Side-chain preferences of a minibinder against a Tsi6 domain-containing protein

The surface of the Tsi6 domain-containing protein covered by the binder was formed by helices and adjoining loops, and it mixed exposed hydrophobic side chains with acidic and basic ones. An 89-residue minibinder lay across it with two helices, a loop and its C-terminal tail. All structures and binding outcomes described here came from computed predictions, not measurements.

Target sequence: MNKKETLCEAIAINEERLKLTPDFEIYHSIARQLNYLLAIVDGKEKDESKLDKIILGHFAVREFEESDPELSQILKKCQNIAFDLELES

Starting binder sequence: GEEVVLKPRSLKKIREALLKIARNNVKDEQEVKLLVRRAKREFLFNSLRPGYEFRIAPGFTVRVEPDRVVFDFNGDKLVVLINEELESF

Structure prediction before any mutation:
């Protein structure tokens, strides 16, 4: 899957979790980070200075590795996208 | 070698410290960026696994202890004390 497809999949999964537990702040943080990454990939966000604030991989391991493997796996992929974008900049 | 001890709240602070020790050991800036990317990835994905050890490159290792992550590049050390939570976006 390309970067955009991976990010869109992660956003969709996270939205499903938000519907079930809308007050969980971590899901909101994930949404903000994923939308920022998608905006970079789409060429809509030019300020790449927040790429080194992306901690989706930390959430994947700390919060979800056991309880939500689907979300954990896609968040790790998105973290690697953020690392790749940082190297390209 | 030098030793730097951090108790950071952000991945940015960890990246800045990793850049410093990598630049002290490697002159090629592209290689520095690649090594720092690898080190950041090891931190985010493995920092909660005490006993984990990995060679990022010749002379450059990461080791995870119960309360800290230790990066060692040819005797230049970065010790990251594991905090409760990294700053989210």

Each step altered the best design so far, termed the incumbent, and was judged against it. The first was L44I, in the binder's second helix, where leucine rested against target H58, Q79 and F83. With L44I, the binder was expected to bind more tightly, and it became the incumbent. Isoleucine kept those partners and added target G57, while binder F89 reached target K53. The β-branched shape probably fitted better beside the glycine.

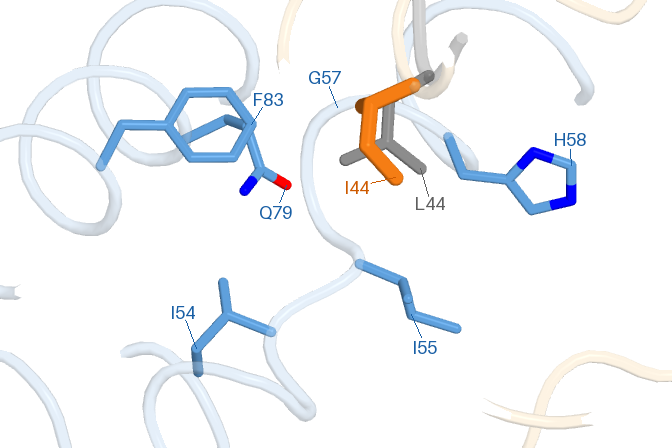
L44I near target G57, H58, Q79 and F83, with the old side chain gray, the new one orange and target residues blue. Throughout, dashed lines are the polar contacts of just the one model drawn; some don't hold up in repeat predictions, and the text doesn't count them.

R49A/F89K replaced a loop arginine, paired with target E65 but close to K76, and the terminal phenylalanine, which lay against target Q33, Y36, K50 and K53. The mutant was predicted to bind far less avidly than the incumbent. Neither new residue held a steady contact, and the tail's backbone hydrogen bond to target R32 disappeared. Either substitution could have been responsible.

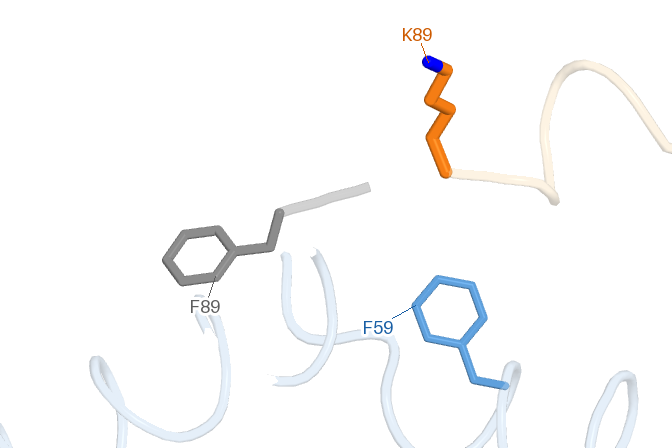
F89K and target F59, with the old binder laid onto the new pose.

K40H/F89Q changed the same terminus along with a second-helix lysine that formed salt bridges to target D52 and E86 and touched F83. Owing to this pair, the modelled interaction was severely undermined. The binder could not be placed reliably, so there were no new contacts from which to apportion the loss.

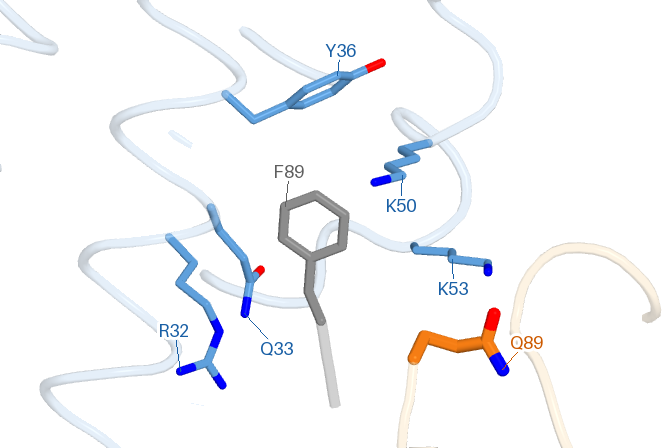
F89Q laid onto the earlier design's pose, beside target R32, Q33, Y36, K50 and K53.

K40Q altered that bridging lysine alone. It was notable for greatly impairing predicted binding. Glutamine still touched target F83, but both salt bridges were gone, as was the one from binder R15 to target D52. This acidic patch apparently needed a positive charge, which a neutral amide could not supply.

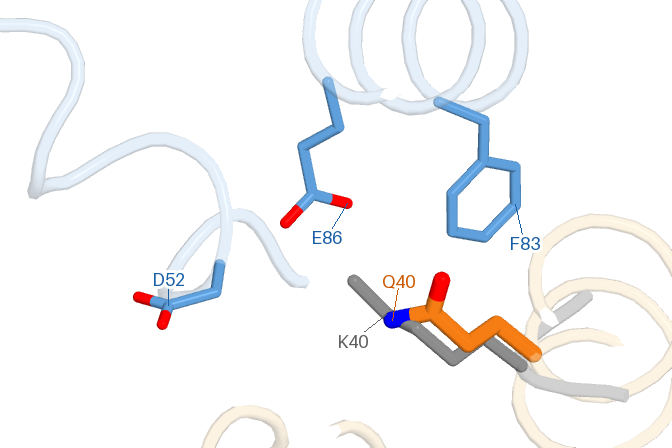
K40Q with target D52, F83 and E86.

L11N replaced a first-helix leucine that only grazed target D52, I54 and I55. Were the binder to adopt it, the predicted result would be a loss of binding. Asparagine stayed similarly peripheral, and binder S88 lost a hydrogen bond to target S29. Leucine may have supported the helix or its packing, as asparagine does poorly.

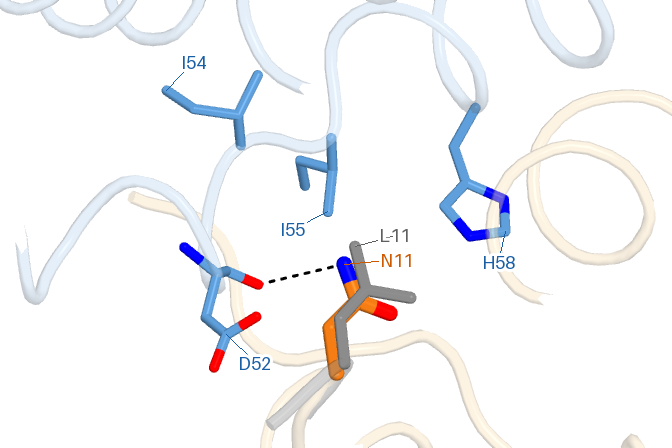
L11N with target D52, I54, I55 and H58.

F45G removed a second-helix ring that sat against target G57, K76, Q79 and N80. When it was evaluated, the computed verdict on binding was strongly unfavorable. No dependable arrangement of the complex emerged. Glycine presumably gave up a broad packing surface and may also have loosened the helix.

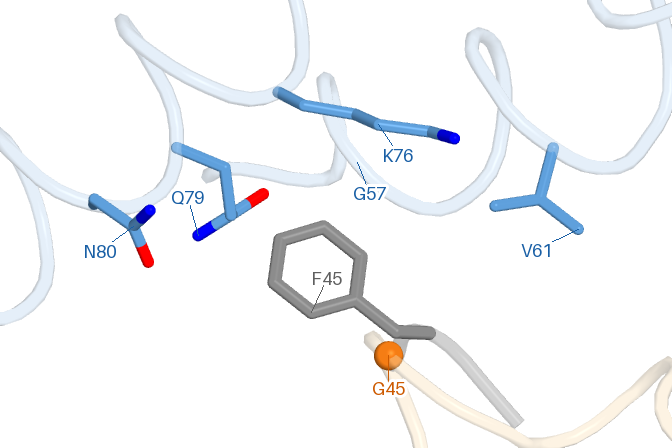
F45G with target G57, V61, K76, Q79 and N80.

F89L exchanged the terminal ring, still lying against target Q33, Y36, K50 and K53, for an aliphatic side chain. With F89L, the binder was expected to bind far more tightly, and the substitution was carried forward. Leucine kept those neighbors, and its backbone hydrogen-bonded to target S29 as well as R32. A smaller hydrophobic group probably let the terminus settle more comfortably.

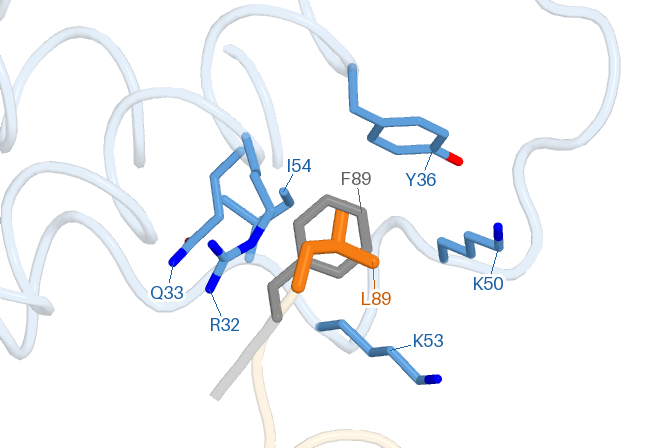
F89L with target R32, Q33, Y36, K50, K53 and I54.

L89Y placed a phenolic ring among the same neighbors. The mutant was predicted to bind much less avidly than the incumbent. Tyrosine made a backbone-to-backbone hydrogen bond with target K53 but lost the bonds to S29 and R32. Together with the phenylalanine result, this suggested that aromatic bulk suited the site less well than leucine.

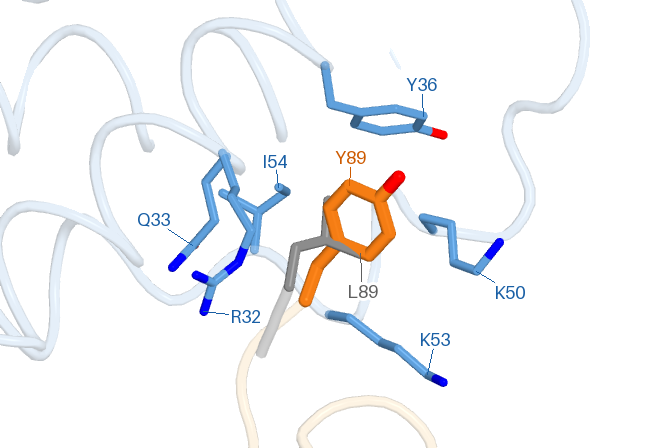
L89Y with target R32, Q33, Y36, K50, K53 and I54.

K33Y changed a second-helix lysine that just brushed target L87. Because of this substitution, the modelled interaction was weakened. Tyrosine made no firmer contact with that leucine, and the contacts did not explain the loss.

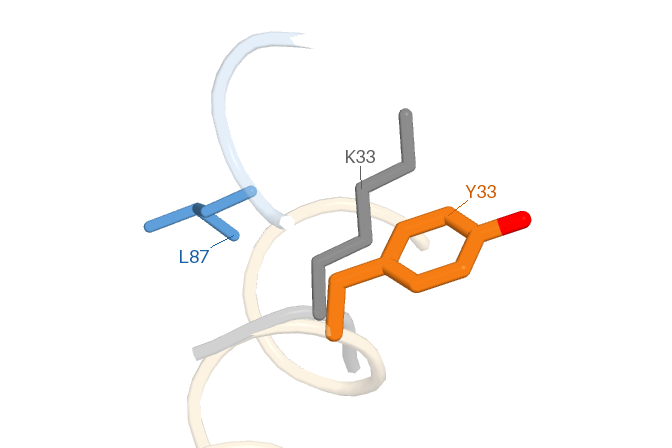
K33Y with target L87.

P8R/R41Q combined a loop position that had no steady target partner with a second-helix arginine that hydrogen-bonded to target N80 and leaned on F83. The pair merited attention because it improved predicted binding, and both substitutions were kept. Binder R8 only skimmed target H58, while Q41 retained the F83 contact without the hydrogen bond. In the tail, binder L86 met target H58 and L89 gained a backbone hydrogen bond to target K53. Better seating of the tail may have helped, but neither substitution could be credited alone.

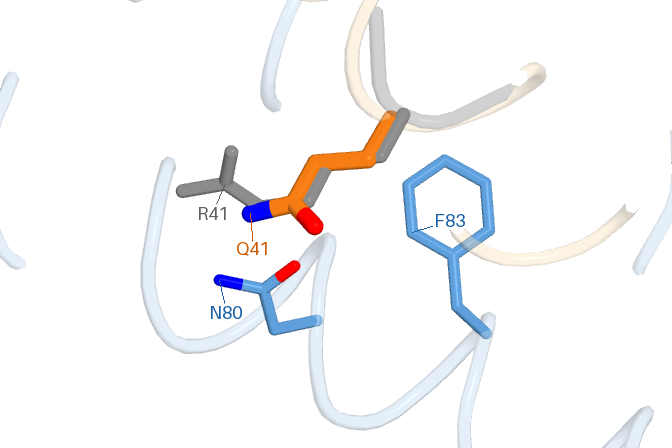
R41Q with target N80 and F83.

R37H replaced a second-helix arginine that lay on target F83 and formed a salt bridge with D84. Had the binder taken it on, the expected result would have been weaker binding. Histidine touched target F83 and L87 but, being shorter and mostly neutral, no longer engaged D84, which was the likely cost.

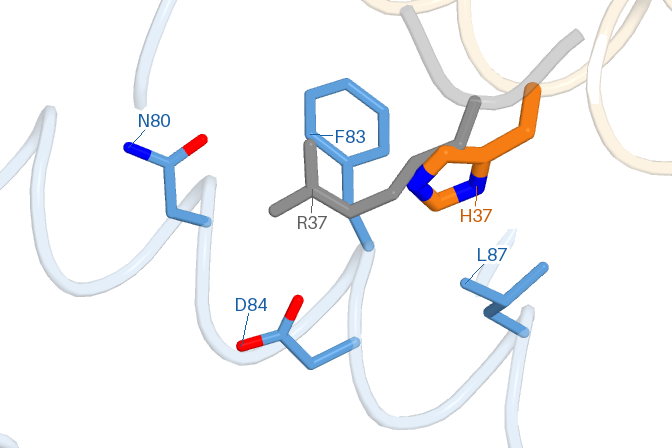
R37H with target N80, F83, D84 and L87.

R37Y put tyrosine in place of the same salt-bridging arginine. Its computed effect on binding was judged roughly neutral, and the incumbent stood. Tyrosine covered target F83, D84 and L87 and hydrogen-bonded to D84. Engaging that aspartate therefore seemed to matter more than carrying a charge.

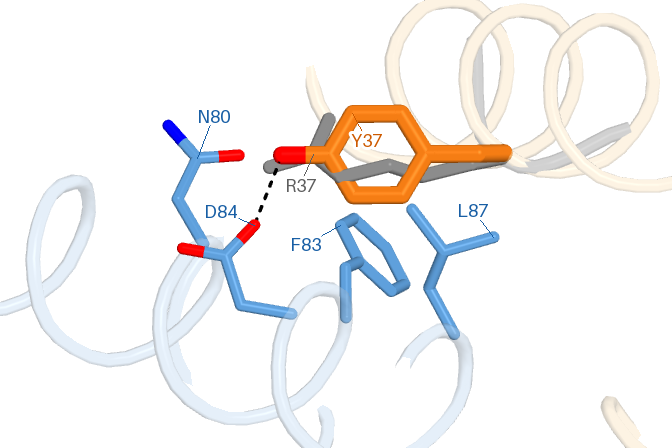
R37Y with target N80, F83, D84 and L87.

Q41H altered the binder glutamine resting on target F83. With Q41H, the binder was expected to bind about as tightly, so glutamine stayed. Histidine kept that contact and hydrogen-bonded to target N80, but binder F45 lost touch with N80 and L89 lost its backbone bond to target K53. These changes may have cancelled out.

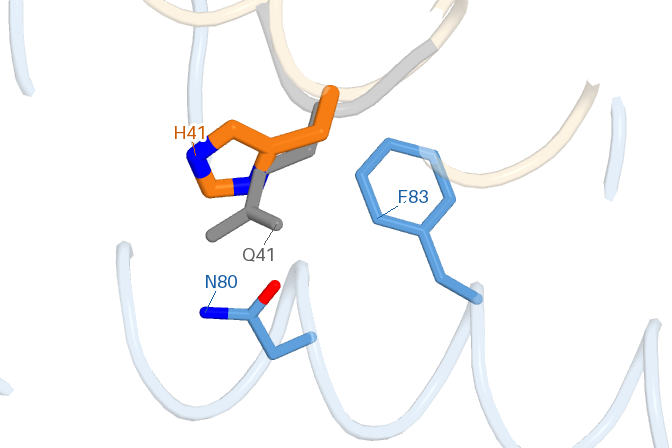
Q41H with target N80 and F83.

E87F replaced a tail glutamate in marginal contact with target K53 and I55. The mutant was predicted to bind far less avidly than the incumbent. The ring settled against target I55 and H58, but binder K12 lost contact with target D52, and R15 and K40 lost their salt bridges to it. The new packing apparently drew the binder away from that aspartate.

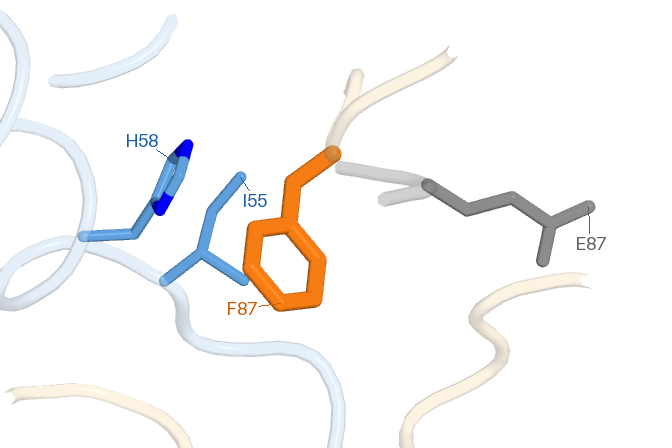
E87F with target I55 and H58, the old binder laid onto the new pose.

L48T shortened a loop side chain lying against target H58 and R62. It was informative because it left predicted binding essentially unmoved, and it was not retained. Threonine only grazed target H58, V61 and R62, suggesting that close packing here contributed little.

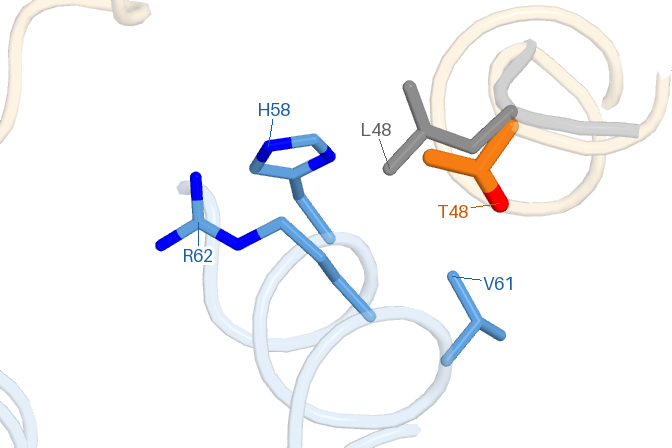
L48T with target H58, V61 and R62.

R8M/L11K changed the loop arginine that skimmed target H58 and the first-helix leucine that now rested on target D52. Were the binder to carry both, a large loss of binding would be expected, and the incumbent remained. Methionine lay against target H58, but lysine scarcely reached D52, and binder K12, R15 and K40 lost interactions with that aspartate. Another positive charge may have crowded this basic cluster. The result agreed with L11N in favoring leucine, although the two substitutions were not separated.

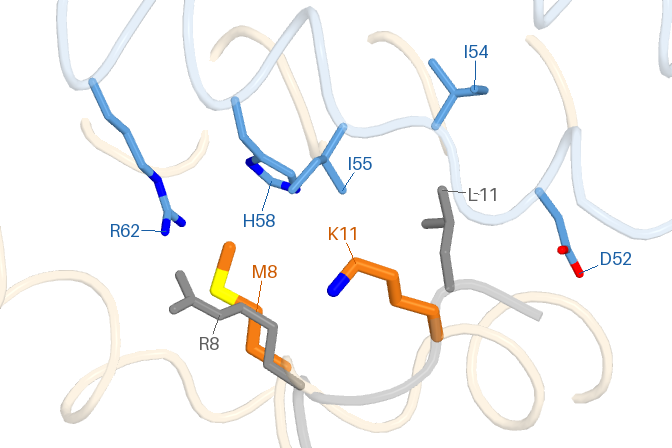
L11K and R8M with target D52, I54, I55, H58 and R62.

The best design overall carried P8R/R41Q/L44I/F89L. It had a confidently modelled interface and was predicted to bind far better than the starting design.

Final binder sequence: GEEVVLKRRSLKKIREALLKIARNNVKDEQEVKLLVRRAKQEFIFNSLRPGYEFRIAPGFTVRVEPDRVVFDFNGDKLVVLINEELESL

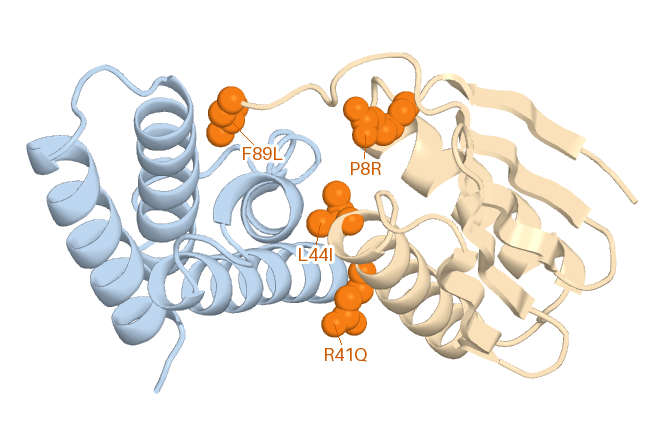
The whole final complex, with the target pale blue, the binder pale orange and side chains that differ from the start as orange spheres.

The predictions favored a binder that held three regions of this target together. At target D52 and E86, they favored a positive charge at binder position 40, accompanied by K12 and R15, with leucine at 11. Across target G57, H58, Q79 and F83, they favored hydrophobic packing from isoleucine at binder position 44 and phenylalanine at 45. Beside target Q33 and Y36, they preferred a terminal leucine to either aromatic residue, with its backbone bonded to target R32.

Binder position 37 did best with a side chain able to engage target D84, either arginine or tyrosine, while 41 accepted glutamine or histidine and 48 leucine or threonine. R8 and Q41 improved the prediction as a pair. The predictions argued against a neutral residue at binder position 40, glycine at 45, polar residues at 11 and the aromatic replacements at 33, 87 and 89, and against gaining hydrophobic contact at the expense of the network around target D52.